# Editing a minibinder against a MerR family regulator

The starting design is a 94-residue minibinder that lays four strands against a MerR family transcriptional regulator from Bacilli.

Target: MSKYTTGEIAKLCNVSIRTVQFYDSKKILMPTEVTQGGRRMYSEEDSKKLQLICLLKSLGLKLKDIKDILDSNYANSTLQLILSEQSRV

Starting binder: SSPFMERIARLARENFPIDFAQPLGEDLILIIRLGKLPEEEARRLAERLRRRMEERFRRELESGELEMRAKLGRAEPGTYYYIVKFRDNRPLLQ

Here is the predicted structure of the unmutated complex.
């Protein structure tokens, strides 16, 4: 369920509206829903994601690396582990 | 978060020096600060952590219920983090 407009999630996470819009344009954090009127709506899960982005940025990670962490397509995979275990015998 | 993923998080905290853990949808993000050290030592430590985590959660990983991905992250010069994402795959196995 969508809970926040762009302004609301920005305020909640103590970032500028421009920062939220930037993350959307870079496909780092996109709204859960865009209404017929074009209003961007973010979920509670999106607010947790934005808080994680802010934390990782504060640690000094670059946005490219932050996007990689949020992306489901990491190189290390469970499938590779299973195949490696079986092929070693 | 689900009881399954809450158990994963609890076991991870009990067996590894987790500095930060955050559920995110079907994922659980875990971060271990490795500290300031040469990159080659950070890589070796990350590999040992990966093997220990894969062994600790071997049953769940082999069953496909849990998916694990990990990355060695570099922050300020010489500071490294081991970042792990666990995904609850049980909905996909239905």
């Amino acid at each position: 369920m969508s809970k926040y407009t762009t302004g609301e999630i920005a305020k909640l996470c103590n970032v500028s509206i421009r920062t939220v819009q930037f993350y959307d344009s870079k496909k780092i954090l996109m709204p859960t829903e865009v209404t017929q009127g074009g209003r961007r709506m973010y979920s509670e899960e999106d607010s947790k994601k934005l808080q994680l982005i802010c934390l990782l940025k504060s640690l000094g990670l670059k946005l490219k690396d932050i996007k990689d962490i949020l992306d489901s397509n990491y190189a290390n995979s469970t499938l590779q582990l299973i195949l490696s275990e079986q092929s070693r015998v | 978060s689900s009881p399954f993923m809450e158990r994963i998080a609890r076991l991870a905290r009990e067996n590894f020096p987790i500095d930060f853990a955050q559920p995110l949808g079907e994922d659980l993000i875990l971060i271990i600060r490795l500290g300031k050290l040469p990159e080659e030592e950070a890589r070796r430590l990350a590999e040992r952590l990966r093997r220990r985590m894969e062994e600790r959660f071997r049953r769940e990983l082999e069953s496909g219920e849990l998916e694990m991905r990990a990355k060695l992250g570099r922050a300020e010069p010489g500071t490294y983090y081991y970042i792990v994402k666990f995904r609850d795959n049980r909905p996909l196995l239905q």

Binder Phe20, Leu24, Ile29, Tyr81 and Ile83 meet a largely hydrophobic surface that includes target Leu52, Leu55, Leu59 and Ile69. Binder Lys71 forms salt bridges with target Asp65 and Asp68, while binder Lys85 hydrogen-bonds to the target backbone. All structures and binding outcomes here come from computational prediction, not measurement. Edits always name binder residues.

## 1. Position 24

Q: Binder Leu24, on strand 1, rests against target Glu45, Lys48 and Lys49. What does Leu24Met do?

A: It is predicted to weaken binding, so the start remains the running best. No reliable pose emerges, leaving the cause unclear.

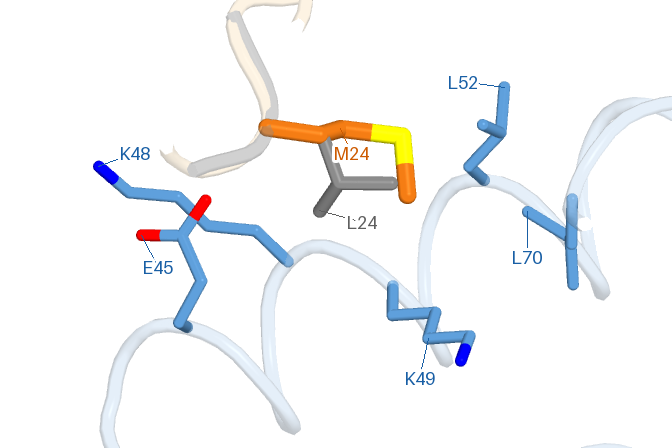
Leu24Met overlaid on the earlier pose near target Glu45, Lys48 and Lys49, with the old side chain gray, the new orange and the target blue. The close-ups each come from a single predicted structure, whose polar contacts are dashed; the description keeps to bonds found in a majority of the models.

## 2. Position 20

Q: Binder Phe20, on strand 1, touches target Leu52 and Leu55. How does Phe20His fare?

A: Predicted affinity increases, making this the running best. Histidine keeps only the Leu55 contact, but the pose shifts, bringing binder Gln22 to target Leu52 and binder Arg87 to target Ser72. The smaller ring may allow better seating.

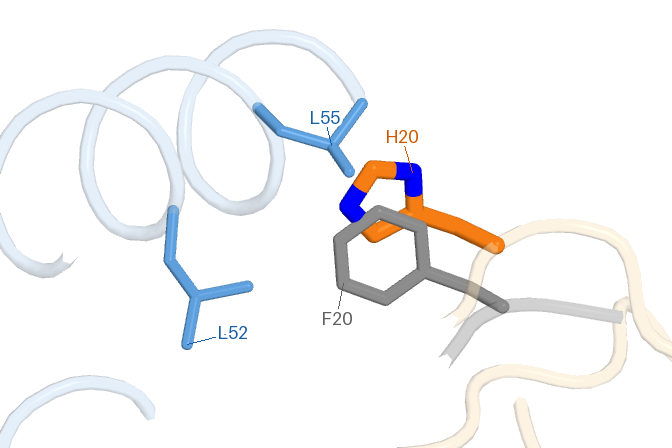
Phe20His beside target Leu52 and Leu55.

## 3. Positions 20, 67 and 74

Q: Binder His20 touches target Leu55. On strand 3, Glu67 contacts target Tyr74 and hydrogen-bonds to target Thr78, while Arg74 grazes target Leu61 and Asp65. What follows from His20Lys/Glu67Tyr/Arg74Trp?

A: The design ranks far lower and has no dependable pose. A charge beside leucine or the bulky new rings could be responsible, but their effects cannot be separated.

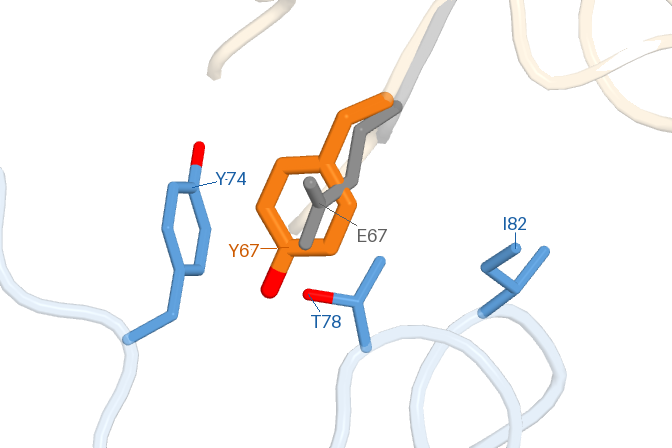
Glu67Tyr overlaid on the earlier pose near target Tyr74, Thr78 and Ile82.

## 4. Positions 50, 61 and 87

Q: On binder helix 2, Arg50 grazes target Gln86 and Leu61 has no lasting contact. Arg87, on strand 4, touches target Tyr74 and bonds to the target's Ser72 backbone. What about Arg50Thr/Leu61Val/Arg87Phe?

A: Predicted affinity decreases. The pose shifts, Thr50 grazes target Leu79, and Phe87 only brushes target Ser72. The lost hydrogen bond may contribute, though no edit is isolated.

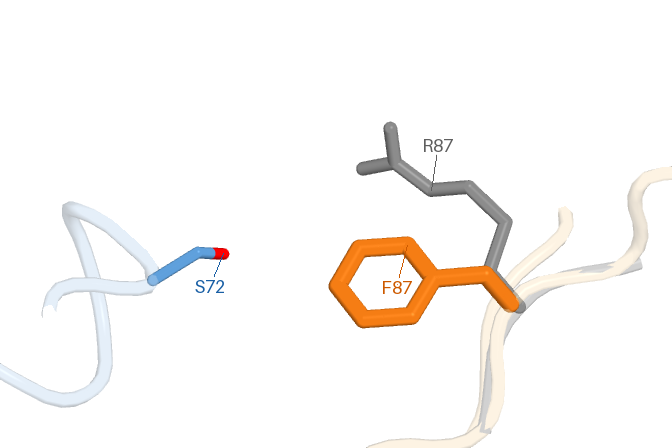
Arg87Phe near target Ser72, with the old binder overlaid on the new pose.

## 5. Positions 54, 61 and 70

Q: Binder Glu54, on helix 2, grazes target Leu83, while binder Leu61 and strand 3's Ala70 lack steady contacts. How does Glu54Trp/Leu61Ile/Ala70Leu compare?

A: It ranks about level, so design 2 stays. The new side chains reach target Glu85, Ile82 and Leu81, respectively, but binder Arg87 loses target Ser72. Gains and losses may cancel.

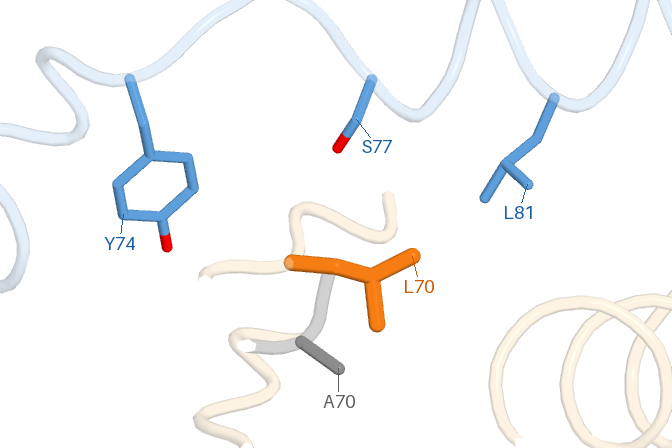
Ala70Leu near target Tyr74, Ser77 and Leu81.

## 6. Positions 24, 61 and 71

Q: Binder Leu24 meets target Glu45, Lys48 and Lys49, binder Leu61 has no steady partner, and strand 3's Lys71 pairs with target Asp65 and Asp68. What does Leu24Ile/Leu61Lys/Lys71Arg do?

A: Predicted affinity barely moves. In a shifted pose, Ile24 adds target Leu52, and Arg71 keeps both salt bridges and adds target Ile69. Both probably preserve the chemistry that matters, while Lys61 remains unengaged.

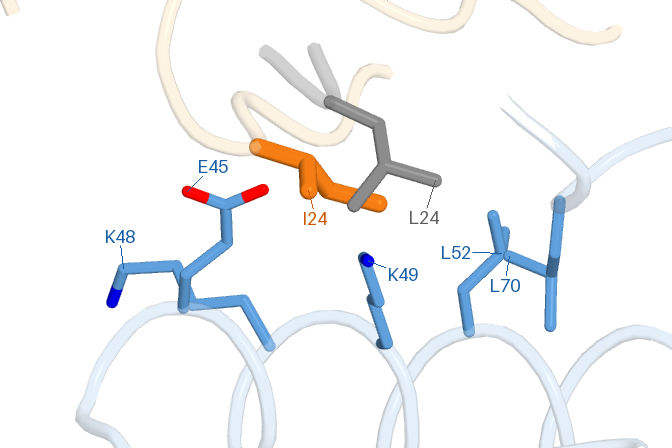
Leu24Ile among target Glu45, Lys48, Lys49 and Leu52.

## 7. Positions 67, 73 and 75

Q: Along binder strand 3, Glu67 contacts target Tyr74 and Thr78, Gly73 grazes target Leu61, and Ala75 touches target Gly60. What comes of Glu67Arg/Gly73Tyr/Ala75Asn?

A: The design is predicted to bind far more tightly and becomes the running best. Arg67 lies against target Tyr74 and Gln80. Tyr73 covers target Asp65 and Ile69 and hydrogen-bonds to target Asp68, while Asn75 bonds to the target's Leu59 backbone.

The pose shifts, adding hydrogen bonds from binder Asp27 to target Tyr74 and from binder Arg69 to the target's Asp68 backbone, although binder Lys71 loses its bridge to target Asp65. Filling the space beside glycine and adding positive charge near an acidic stretch are plausible reasons, but the edits share the credit.

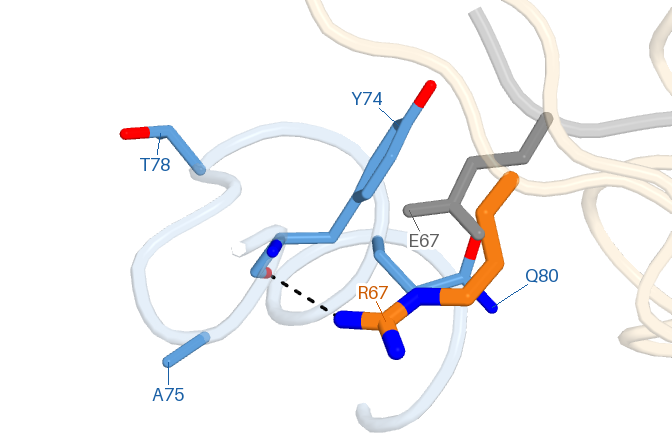
Glu67Arg near target Tyr74, Thr78 and Gln80.

## 8. Positions 1, 53 and 86

Q: The binder's terminal Ser1 and helix 2's Met53 make no steady contact, and Phe86, on strand 4, skims target Tyr74. How does Ser1Met/Met53Tyr/Phe86Leu fare?

A: It ranks about the same, and design 7 stays. Binder Ile31 gains target Leu55, but the edited positions remain peripheral, which probably explains the result.

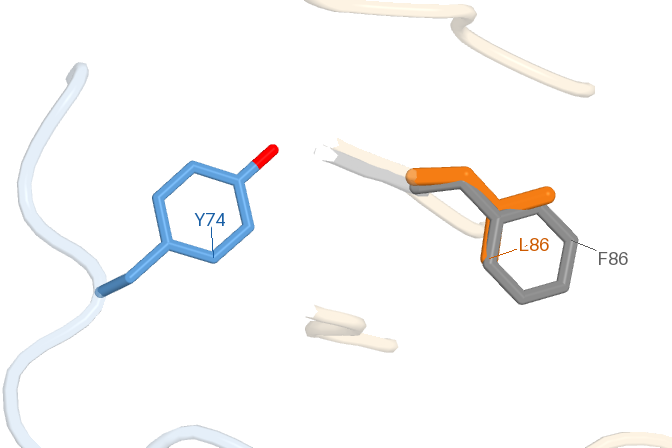
Phe86Leu beside target Tyr74.

## 9. Position 54

Q: Binder Glu54 now has no regular target partner. What does Glu54Trp do alone?

A: Predicted affinity is essentially unchanged. Tryptophan reaches target Thr78 and Leu81, so extra contact at this edge apparently adds little.

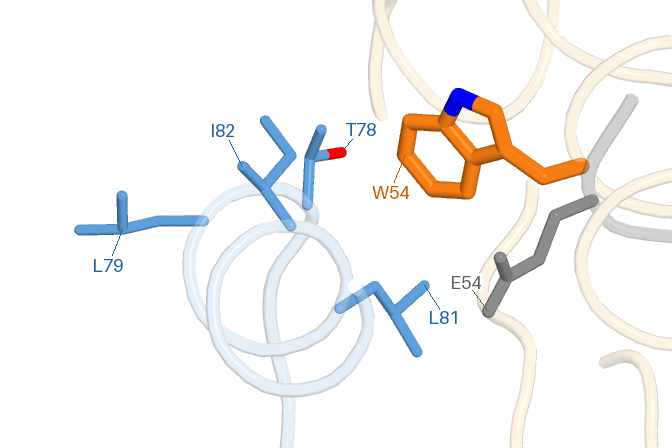
Glu54Trp near target Thr78 and Leu81.

## 10. Positions 24, 27 and 62

Q: Binder Leu24 touches target Glu45, Lys48 and Lys49, strand 2's Asp27 hydrogen-bonds to target Tyr74, and helix 2's Glu62 lacks steady contact. What about Leu24Met/Asp27Glu/Glu62Asp?

A: The ranking holds roughly steady. Met24 meets target Lys49 and Leu52, and Glu27 keeps the hydrogen bond, though binder Arg87 loses its bond to target Ser72. Methionine's cost in design 1 therefore seems to depend on context.

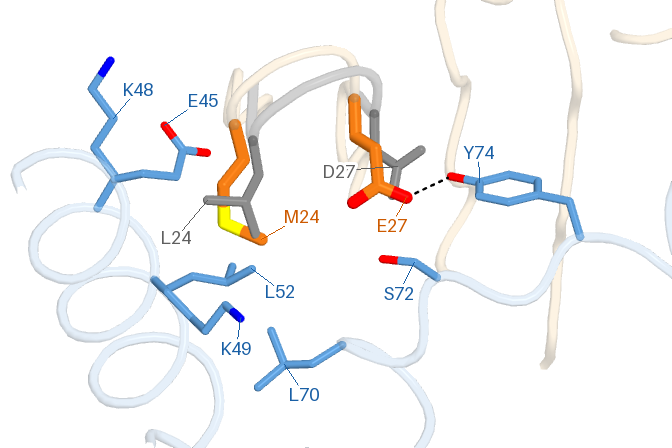
Leu24Met and Asp27Glu with target Lys49, Leu52 and Tyr74.

## 11. Positions 75, 81 and 87

Q: Binder Asn75 bonds to the target's Leu59 backbone, strand 4's Tyr81 rests on that leucine, and binder Arg87 engages target Ser72 and Tyr74. What follows from Asn75Tyr/Tyr81Ala/Arg87Gly?

A: Predicted affinity decreases sharply. In a shifted pose, Tyr75 touches target Leu59 and Leu61, Ala81 loses contact, and Gly87 bonds through its backbone to target Tyr74. Removing the ring at 81 may be costly, but the other edits could contribute.

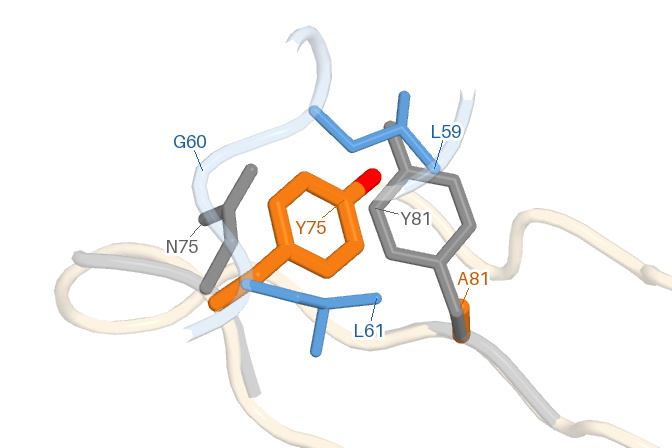
Asn75Tyr and Tyr81Ala near target Leu59, Gly60 and Leu61, with the old binder overlaid on the new pose.

## 12. Position 75

Q: Binder Asn75 touches target Gly60 besides bonding to target Leu59. What does the reversion Asn75Ala do?

A: The design ranks about level. Alanine touches target Gly60 and Leu61 without the hydrogen bond, suggesting that design 7's gain comes mainly from Arg67, Tyr73 or both.

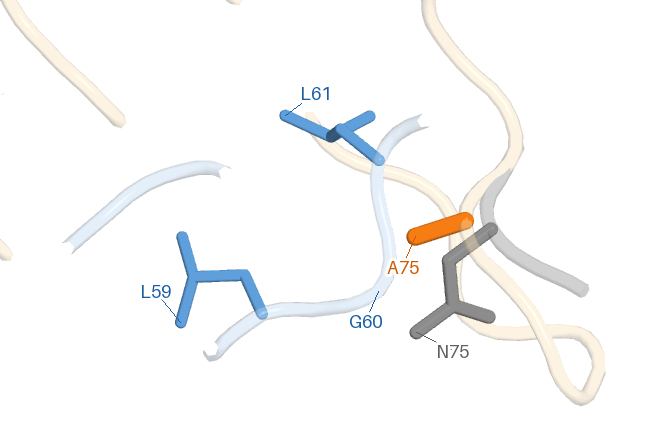
Asn75Ala beside target Leu59, Gly60 and Leu61.

## 13. Positions 25, 73 and 85

Q: The backbone of binder loop residue Gly25 bonds to target Glu45, binder Tyr73 bonds to target Asp68, and strand 4's Lys85 bonds to the backbone of target Ile69 and Asp71. How does Gly25Tyr/Tyr73Phe/Lys85Tyr compare?

A: It is predicted to bind more weakly. Tyr25 keeps its backbone bond, but Phe73 and Tyr85 touch the target without hydrogen bonding. The pose shifts, and binder Asp27 and Arg69 also lose hydrogen bonds. This thinner polar network is the likely cause.

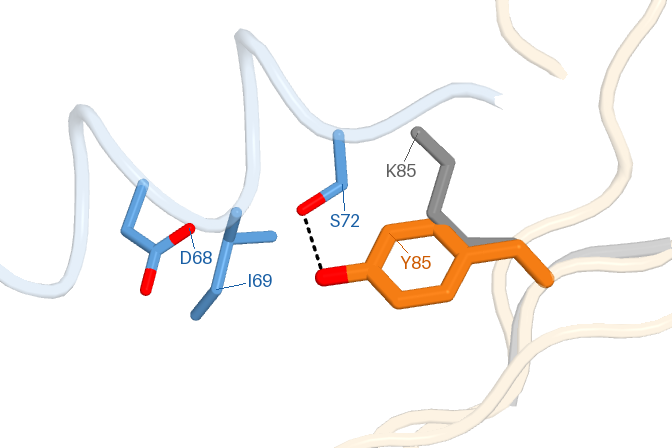
Lys85Tyr near target Asp68, Ile69 and Ser72, with the old binder overlaid on the new pose.

## 14. Positions 27, 81 and 87

Q: Binder Asp27 bonds to target Tyr74, binder Tyr81 covers target Leu59, and binder Arg87 bonds to target Ser72. What does Asp27Glu/Tyr81Phe/Arg87Phe do?

A: Predicted binding stays much the same. Phe81 still covers target Leu59, suggesting the ring suffices, and Phe87 touches target Tyr74. The pose shifts, and binder positions 27, 69 and 87 lose hydrogen bonds. The contacts do not explain this tolerance, which cautions against blaming such losses alone in designs 4 and 13.

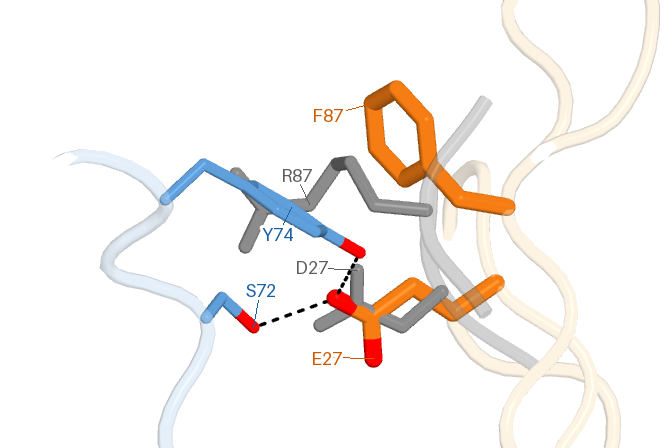
Arg87Phe and Asp27Glu near target Ser72 and Tyr74.

## 15. Positions 54, 68 and 76

Q: Binder Glu54 lacks steady contact, strand 3's Met68 skims target Tyr74 and Ser77, and binder loop residue Glu76 grazes target Gly60. What about Glu54Tyr/Met68Leu/Glu76Leu?

A: The ranking hardly changes. Tyr54 finds no partner and both leucines only brush the target, probably too lightly to matter.

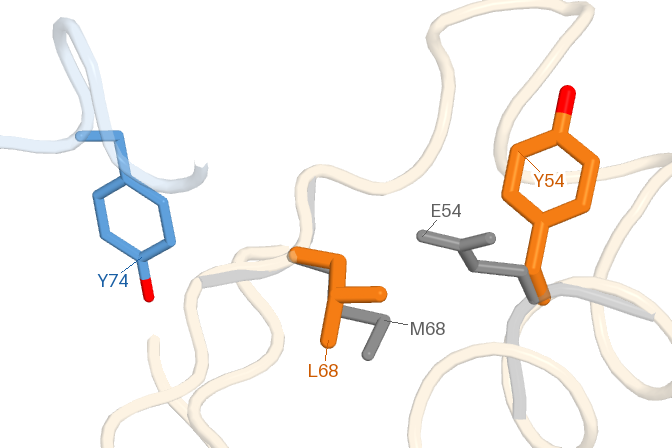
Met68Leu and Glu54Tyr with target Tyr74, the old binder overlaid on the new pose.

## 16. Position 67

Q: Binder Arg67 lies against target Tyr74 and Gln80. How does Arg67Lys fare?

A: Predicted affinity is about equal. Lysine keeps Tyr74 but loses Gln80, suggesting that either long, positive side chain serves.

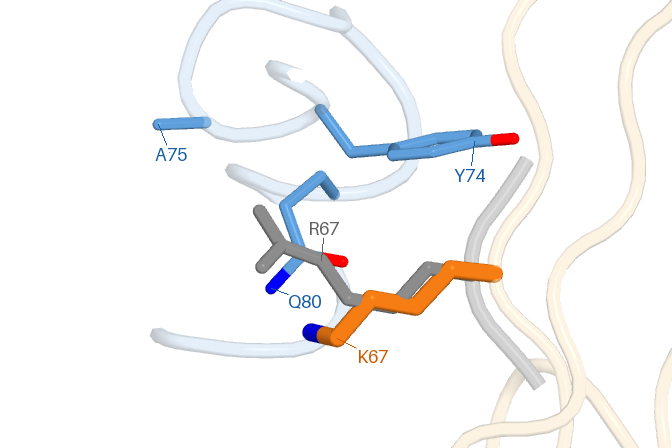
Arg67Lys near target Tyr74 and Gln80.

## What this target wants

The best overall is design 7, carrying Phe20His/Glu67Arg/Gly73Tyr/Ala75Asn. It ranks far higher than the start and has a confidently predicted interface.

Final binder: SSPFMERIARLARENFPIDHAQPLGEDLILIIRLGKLPEEEARRLAERLRRRMEERFRRELESGELRMRAKLYRNEPGTYYYIVKFRDNRPLLQ

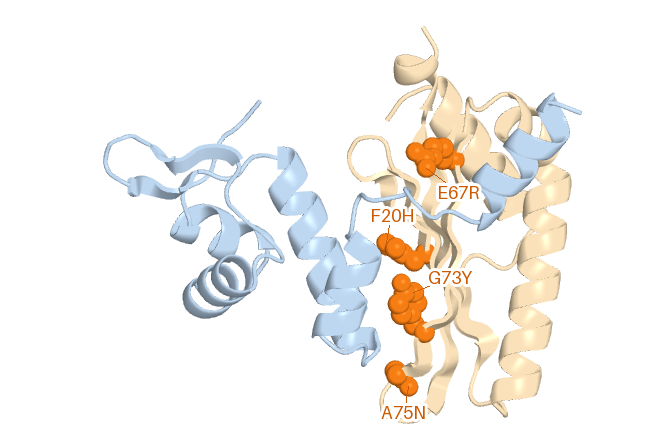
The final complex, with the target pale blue, the binder pale orange and side chains changed from the start as orange spheres.

The predictions favor covering the target's Leu52, Leu55, Leu59 and Ile69 with histidine at binder position 20, aliphatic side chains at 24, 29, 31 and 83, and an aromatic ring at 81. Around target Asp65, Asp68 and the loop through Tyr74, they favor positive side chains at binder positions 67, 69, 71 and 85, with tyrosine at 73. Position 75 accepts asparagine or alanine, and added bulk at 54 brings no predicted gain.

Combinations that put lysine at 20 with large rings at 67 and 74, strip the side chains at 81 and 87, or remove the hydrogen-bonding groups at 73 and 85 are best avoided, although those predicted losses belong to groups of edits rather than to any single one.